Mutating a helical minibinder against a LysR family regulator

The target, from a LysR family transcriptional regulator of Faecalitalea cylindroides, had this sequence: MDIDRCKALIYAIDTGSLFAAAGKLNITTSGISKMMSTFEHEIGFELLYRNRGGVIPTKKCLDILPSIRQLVEQNEMCDKLVETISEQPQGRIKIGCAHHAYLSW

The 76-residue starting binder had this sequence: NPRLRMMEQLLRNYDLVLARAARQLANYEREGIDSEEDRADYRKLKNWYREVAEEKREVLRRYRALKAAVEAAANQ

Co-folded model of the target and the binder:
């Protein structure tokens, strides 16, 4: 599952607008529209339907949306962890536990 | 509880999209529905709203039941 398509889908649903979501991604509205159509084609069902008021998720999209949000959240956690390791010379991170168990310095 | 958290996320998603759809339906009704394309979209959105609202009620019922069961187990 492509993470950028998942992010685009979430932005479109949260704003109700492909135009607003395209702004968040710094791409054109036609670009995000094609991205969503490609996503729908690959998974075999529609995720969004569009009308003059914007976009609304399909029922099937609503069924998978919590999982898609978790996937994006986990990817962001990985990115943040990588950034934290990059700020430490030995790649040490603080593990969330009751004691101060650090990986090595 | 991870099942409760998943249901809470789903309920938040329903609330967001139902509120947005309600505003779109109100706009259709206020501005008029002058083309066959808009009329078809309006009917599709109304049907979608009804179905998703029904799904929300069912999920909410199951959520309340699970939450009560989890709380009862915690008090034992």
């Amino acid at each position: 599952m492509d993470i950028d398509r998942c992010k685009a889908l979430i932005y479109a649903i949260d704003t109700g607008s492909l135009f607003a979501a395209a702004g968040k991604l710094n791409i054109t509205t036609s670009g995000i529209s094609k991205m969503m159509s490609t996503f729908e084609h690959e998974i075999g069902f529609e995720l969004l339907y569009r009308n003059r008021g914007g976009v609304i998720p399909t029922k099937k999209c609503l069924d998978i949306l919590p999982s898609i949000r978790q996937l994006v959240e986990q990817n962001e956690m990985c990115d943040k962890l990588v950034e934290t390791i990059s700020e430490q010379p030995q790649g040490r991170i603080k593990i969330g536990c009751a004691h101060h168990a650090y990986l090595s310095w | 509880n991870p099942r409760l958290r998943m249901m809470e996320q789903l309920l938040r998603n329903y609330d967001l999209v139902l509120a947005r759809a309600a505003r779109q339906l109100a706009n259709y009704e206020r501005e008029g529905i002058d083309s066959e394309e808009d009329r078809a979209d309006y009917r599709k959105l109304k049907n979608w709203y009804r179905e998703v609202a029904e799904e929300k009620r069912e999920v909410l019922r199951r959520y309340r039941a699970l939450k009560a069961a989890v709380e009862a187990a915690a008090n034992q």

The site on the target ran from a helical stretch bearing Leu62, Pro66 and Arg69, across the strand residues Tyr49, Ile56 and Pro57, to a loop carrying Asn51 and Arg52, with Ile13 to Gly16 alongside. Two binder helices covered it, the first supplying positions 6 to 31 and the second positions 38 to 55.

Each mutant was made from the best design so far, the incumbent, and compared with it. All structures and outcomes were computed predictions, unverified by measurement. Residues below belong to the binder unless assigned to the target.

The first mutant had asparagine in place of Tyr14, glutamate in place of Asp38 and threonine in place of Trp48. On the target, Tyr14 had touched Leu62, Asp38 had paired with Arg52, and Trp48 had covered Tyr49 and Ile56 while hydrogen-bonding to the Pro57 backbone. Predicted affinity fell sharply. Glu38 kept the salt bridge, but Asn14 and Thr48 scarcely reached the target, so the loss of aromatic bulk over a hydrophobic surface was the likely cause.

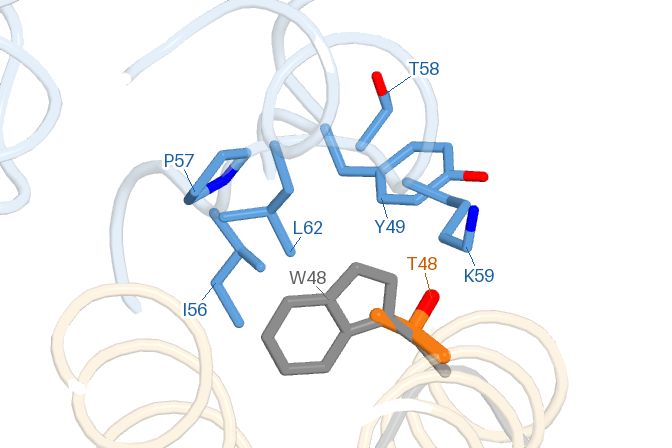
Threonine (orange) in place of Trp48 (gray), with target residues in blue, including Tyr49, Ile56 and Pro57. Dashes in these pictures mark polar contacts in a single prediction; the description keeps to bonds found in a majority of the models.

The next mutation put tyrosine in place of Gln9, which had grazed the target's Pro66. Versus the incumbent, this was predicted to be a far weaker binder. The ring lay against the target's Pro66 and Gln70, a gain in contact that did not explain the result.

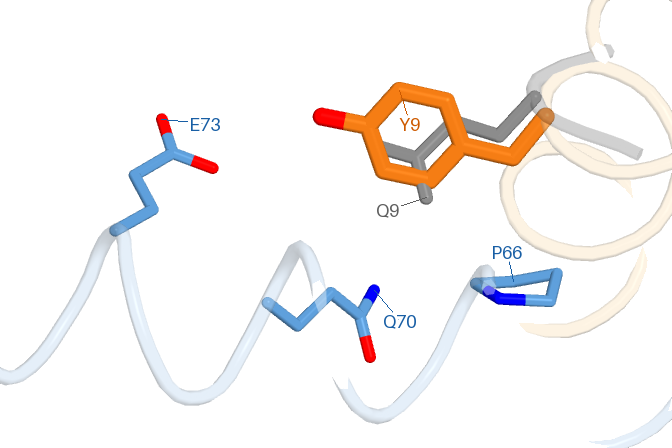
Tyrosine in place of Gln9, near the target's Pro66, Gln70 and Glu73.

Then came aspartate in place of Asn13, leucine in place of Arg20 and tyrosine in place of Lys44. On the target, Asn13 had touched Leu65 and hydrogen-bonded to Arg69, Arg20 had bonded to the backbone of Ile13 and Asp14, and Lys44 had rested on Tyr49. The mutant was predicted to bind more tightly and became the incumbent. Asp13 formed a salt bridge with the target's Arg69, while Leu20 and Tyr44 lay against its Gly16 and Tyr49. Charge pairing and aromatic packing may both have helped, though no mutation was isolated.

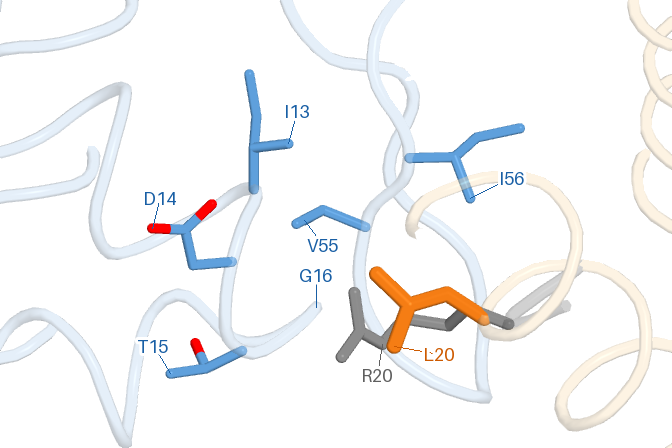
Leucine in place of Arg20, near the target's Ile13, Asp14, Gly16 and Ile56.

Glutamine was tried in place of Leu20, the neighbor of the target's Gly16. Modelled in the complex, this mutant seemed no different as a binder, and leucine stayed. Gln20 restored the backbone hydrogen bonds to the target's Ile13 and Asp14, which perhaps only repaid the cost of taking polar groups out of water.

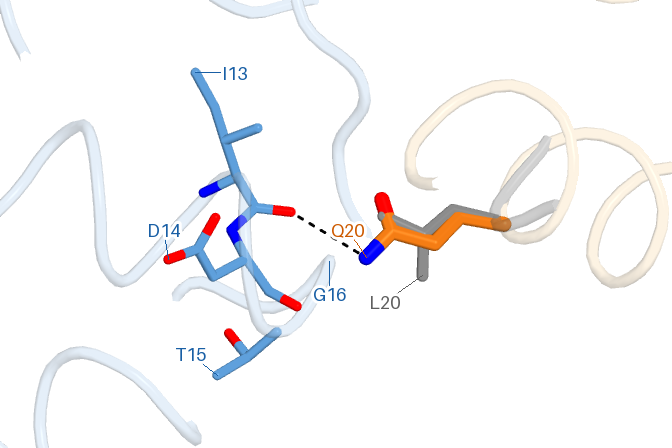
Glutamine in place of Leu20, beside the target's Ile13 to Gly16.

Another mutant had leucine in place of Tyr14, glutamine in place of Tyr28 and glutamate in place of Asp38. Tyr14 had touched the target's Leu62, and the other two had held its Arg52. The set was predicted to reduce affinity. Each new residue kept its partner, but the target's Arg52 lost a backbone hydrogen bond from position 28 and its salt bridge with Glu31, suggesting a loosened grip on that loop.

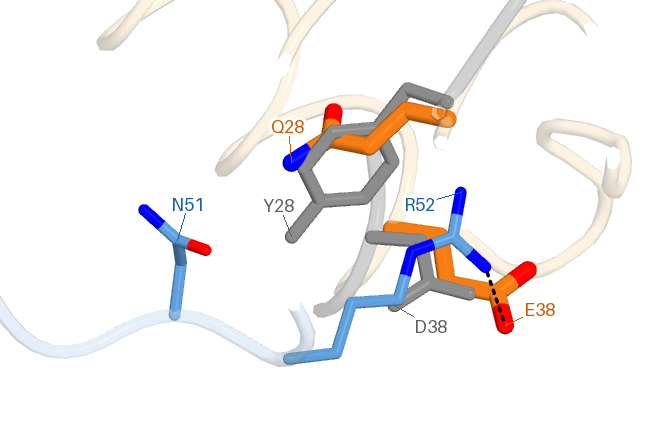
Glutamine in place of Tyr28 and glutamate in place of Asp38, by the target's Asn51 and Arg52.

Glutamate in place of Asp38 was next combined with methionine in place of Ala21 and lysine in place of Gln24. On the target, Asp38 had paired with Arg52, Ala21 had brushed Ile56, and Gln24 had hydrogen-bonded to Asn51 and the Val55 backbone. Computed affinity dropped steeply. Met21 reached the target's Ile56 and Lys24 still bonded to its Asn51, but Tyr28 and Glu31 again lost their polar links to its Arg52. Added bulk or a positive charge near that arginine may have disturbed the fit.

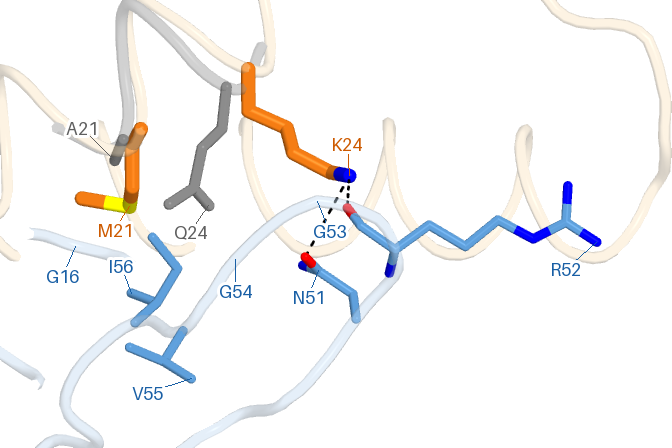
Lysine in place of Gln24 and methionine in place of Ala21, along the target's Asn51 to Ile56.

The following mutant had tyrosine in place of Glu31, leucine in place of Asp41 and isoleucine in place of Leu45. On the target, Glu31 had paired with Arg52, Asp41 had hydrogen-bonded to Tyr49, and Leu45 had touched Ile56. It was expected to be a much weaker binder than the incumbent. Ile45 kept its contact, but Tyr31 found no steady partner and Leu41 could not supply the hydrogen bond. Those polar losses probably mattered.

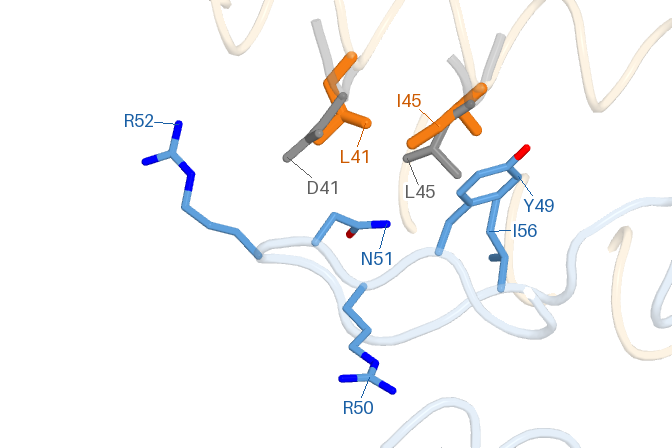
Leucine in place of Asp41 and isoleucine in place of Leu45, near the target's Tyr49, Asn51 and Ile56.

Next were asparagine in place of Asp13, tyrosine in place of Leu16 and glutamine in place of Glu31. The two acids had paired with the target's Arg69 and Arg52, and Leu16 had touched its Asp14. Binding was predicted to be looser. Tyr16 gained a hydrogen bond to the target's Asp14 backbone, but the neutral amides gave up both salt bridges, which plausibly outweighed it.

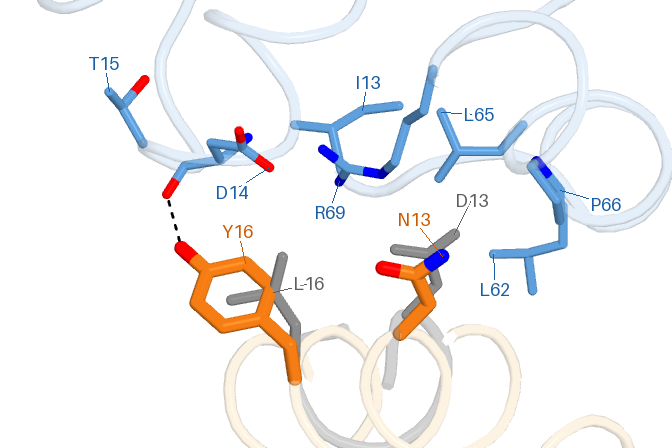
Asparagine in place of Asp13 and tyrosine in place of Leu16, near the target's Asp14, Leu65 and Arg69.

Alanine was then put in place of Leu10, which had leaned on the target's Pro66. In the modelled complex this seemed a stronger binder, and it became the incumbent. Ala10 only skimmed the proline, while distant Asp38 gained contact with the target's Arg52. A smaller side chain may have let the helices settle better, although the contacts gave no clear explanation.

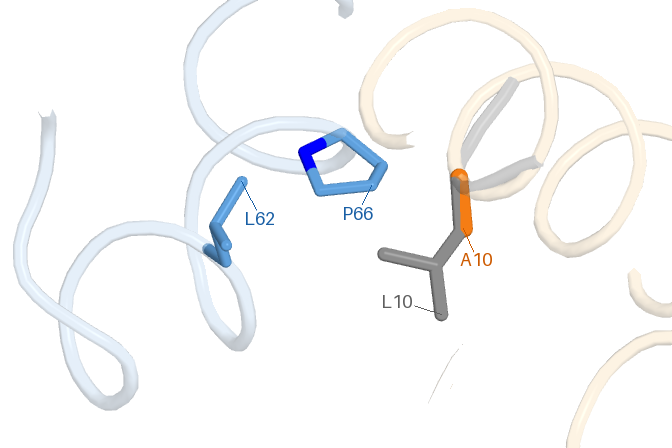
Alanine in place of Leu10, near the target's Leu62 and Pro66.

The next mutant had glutamine in place of Pro2, alanine in place of Val17 and phenylalanine in place of Trp48. Pro2 had lacked a steady partner, Val17 had touched the target's Pro57 and Leu62, and Trp48 its Ile56 and Pro57. The set was predicted to enhance affinity and was carried forward. Gln2 just reached the target's Gln70, and Ala17 kept valine's partners. Phe48 lost the backbone hydrogen bond but spread over the target's Ile56 to Lys59 and Leu62. The smaller residue at 17 may have made room for the ring, though neither mutation was tested alone.

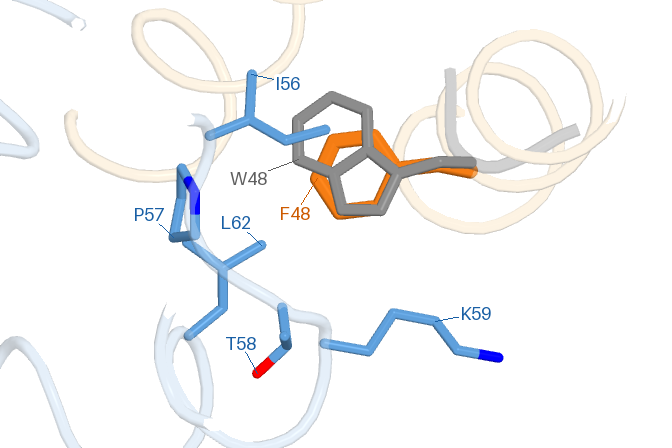
Phenylalanine in place of Trp48, with the target's Ile56 to Lys59 and Leu62.

Proline in place of Gln2 followed, with tyrosine in place of Phe48 and lysine in place of Glu55. Of the old residues, only Phe48 had made substantial contact, around the target's Pro57. Predicted affinity was flat, and the incumbent stayed. Tyr48 bonded to the target's Pro57 backbone but left its Leu62, possibly an even trade. Pro2 and Lys55 made no lasting contact.

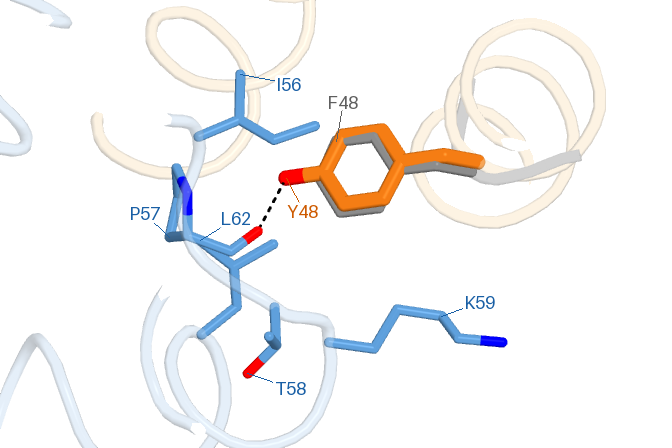
Tyrosine in place of Phe48, with the target's Ile56 to Lys59 and Leu62.

Alanine went in place of Glu51, which had formed a salt bridge with the target's Lys59. Versus the incumbent, this was predicted to be an equally good binder, and it was not kept. Ala51 still touched the lysine, suggesting that this charge pair contributed little.

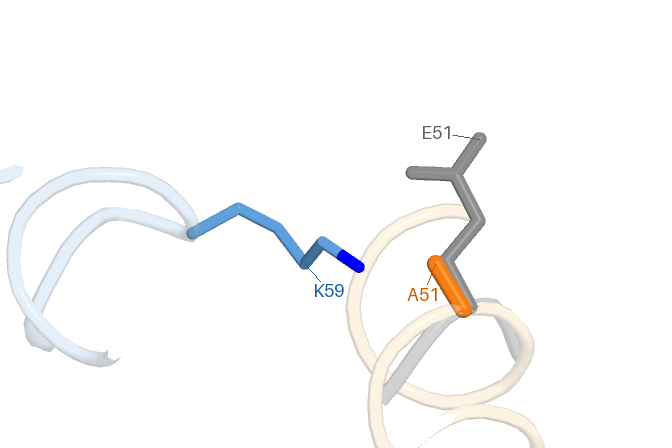
Alanine in place of Glu51, beside the target's Lys59.

Another mutant had serine in place of both Ala10 and Ala21, and leucine in place of Tyr14. The alanines had brushed the target's Pro66 and Ile56, and Tyr14 had rested on its Leu62. Computed binding was indistinguishable from that of the incumbent, which remained. All three new residues made only glancing contact, so close packing by Tyr14 appeared dispensable.

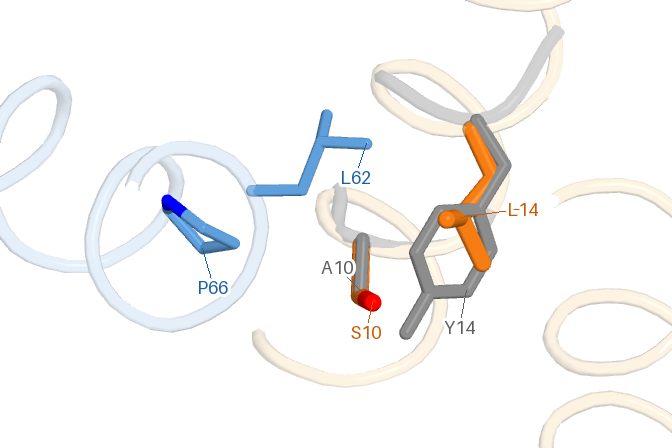
Leucine in place of Tyr14 and serine in place of Ala10, near the target's Leu62 and Pro66.

Then came tyrosine in place of Met6, arginine in place of Ala40 and glutamine in place of Glu51. On the target, Met6 had touched Pro66 and Ser67, Ala40 had grazed Tyr49, and Glu51 had paired with Lys59. As modelled, the mutant seemed to bind no differently and was set aside. Tyr6 added a hydrogen bond to the target's Asp63 backbone, Arg40 stayed marginal, and Gln51 lost the salt bridge. These effects were presumably small or offsetting.

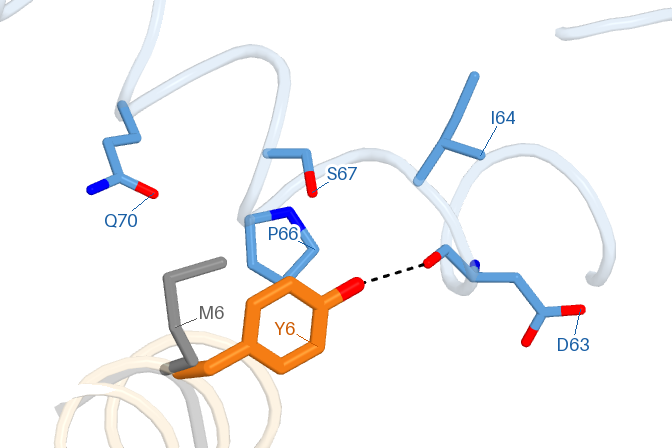
Tyrosine in place of Met6, near the target's Asp63, Pro66 and Ser67.

Valine alone was tried in place of Ala40, at the fringe of the target's Tyr49. The mutation was predicted to be affinity-neutral and was not adopted. Valine's contact was just as faint, suggesting that this position lay outside the working interface.

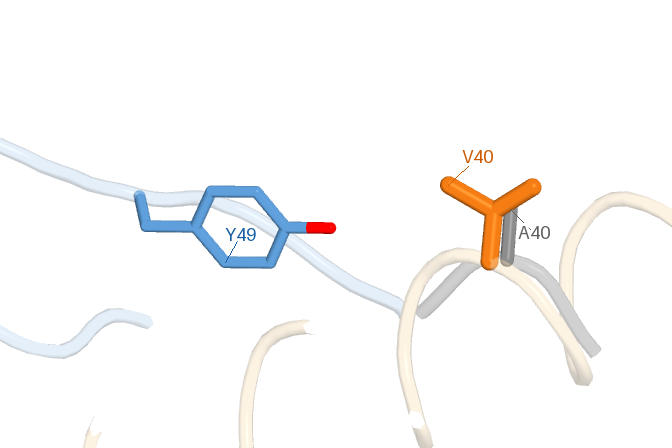
Valine in place of Ala40, near the target's Tyr49.

Tyrosine was put in place of Gln24, which had hydrogen-bonded to the target's Asn51 and touched its Gly53. Predicted affinity held level, and glutamine stayed. Tyr24 lay along that loop and bonded to the backbone of the target's Gly16 and Val55. Losing the Asn51 bond and contacts elsewhere may have cancelled the gain.

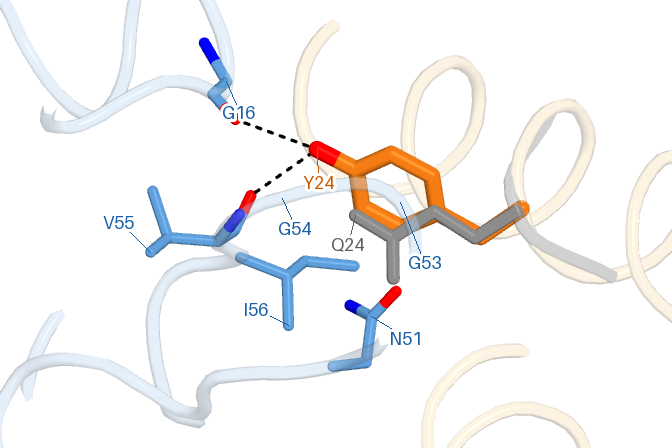
Tyrosine in place of Gln24, near the target's Gly16, Asn51 and Gly53 to Ile56.

Phenylalanine went in place of Met6, which had lain against the target's Pro66 and Ser67. The mutant was expected to bind about as well as the incumbent and did not replace it. Phe6 kept only the proline contact, which apparently sufficed.

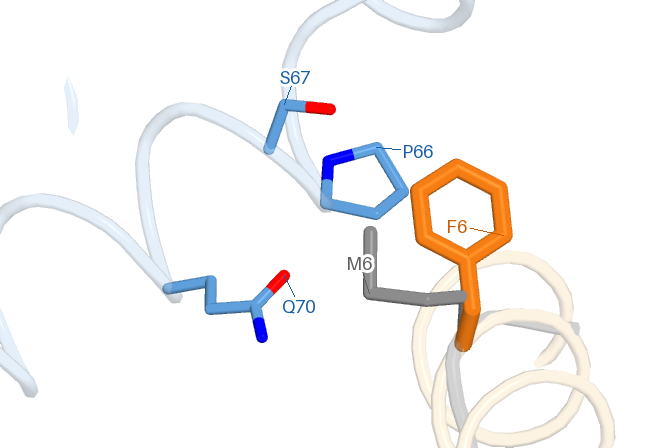
Phenylalanine in place of Met6, near the target's Pro66, Ser67 and Gln70.

The next mutant had threonine in place of Gln9, glutamate in place of Ala21 and isoleucine in place of Leu45. Gln9 had touched the target's Pro66 and Arg69, while Leu45 and, faintly, Ala21 had met its Ile56. Binding was predicted to be looser than the incumbent's. Thr9 no longer reached the arginine, and Glu21 pressed against the target's Ile56, which kept Ile45 but lost Leu20 and Phe48. A charge intruding on this hydrophobic patch was one plausible cause.

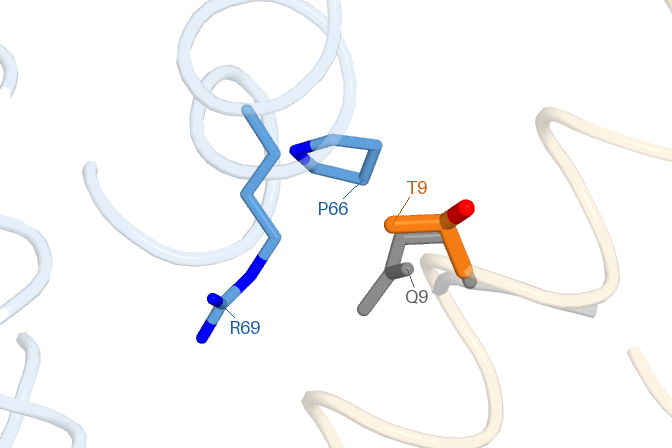
Threonine in place of Gln9, near the target's Pro66 and Arg69.

Valine in place of Ala21 was combined with phenylalanine in place of Gln24 and tyrosine in place of Phe48. On the target, Ala21 had brushed Ile56, Gln24 had bonded to Asn51, and Phe48 had covered the patch around Pro57. Modelled in the complex, the mutant seemed no stronger or weaker, and the incumbent stayed. Val21 and Phe24 both met the target's Ile56, and Tyr48 again exchanged its contact with the target's Leu62 for a backbone hydrogen bond. Extra nonpolar contact perhaps balanced the bond lost with Gln24.

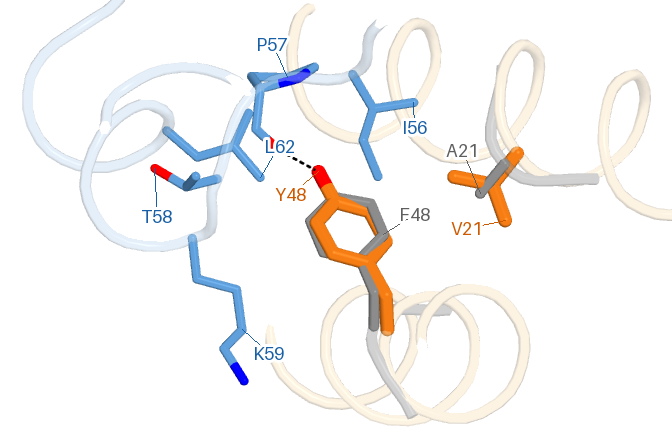
Tyrosine in place of Phe48 and valine in place of Ala21, near the target's Ile56, Pro57 and Leu62.

The best design thus carried Gln2, Ala10, Asp13, Ala17, Leu20, Tyr44 and Phe48. It was predicted to bind far better than the starting design, with a confidently modelled interface.

Its sequence was: NQRLRMMEQALRDYDLALALAARQLANYEREGIDSEEDRADYRYLKNFYREVAEEKREVLRRYRALKAAVEAAANQ

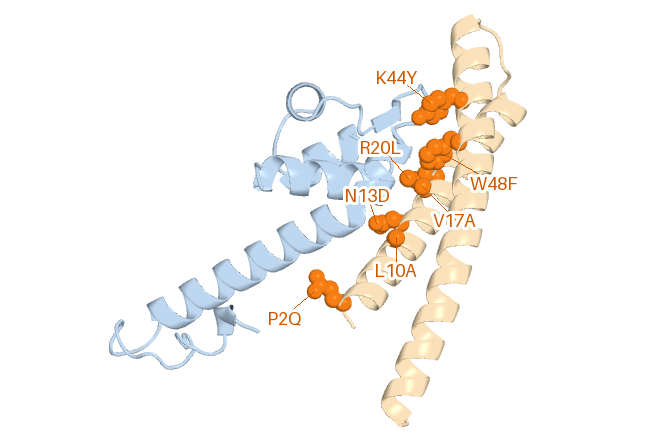
The final complex, with the target pale blue, the binder pale orange and side chains that differ from the start as orange spheres.

Taken together, the predictions favored an aromatic ring at binder position 48 over the target's Ile56 and Pro57, with phenylalanine and tyrosine faring similarly. Around it, the best design had alanine at 17, leucine at 20 and 45, and tyrosine at 44. They also favored acids facing the target's arginines, Asp13 for Arg69 and Glu31 and Asp38 for Arg52, with Tyr28 against that loop and Asp41 bonded to the target's Tyr49. Most of these preferences were inferred from combined mutations, whereas the benefit of a small residue at 10 was seen alone.

Positions 6, 40, 51 and 55 tolerated the changes tried, and 24 accepted glutamine or an aromatic ring. The predictions argued against tyrosine at 9 and, less certainly, against a small residue at 48, methionine or glutamate at 21, lysine at 24, glutamate at 38, and anything that broke the salt bridge between Glu31 and the target's Arg52.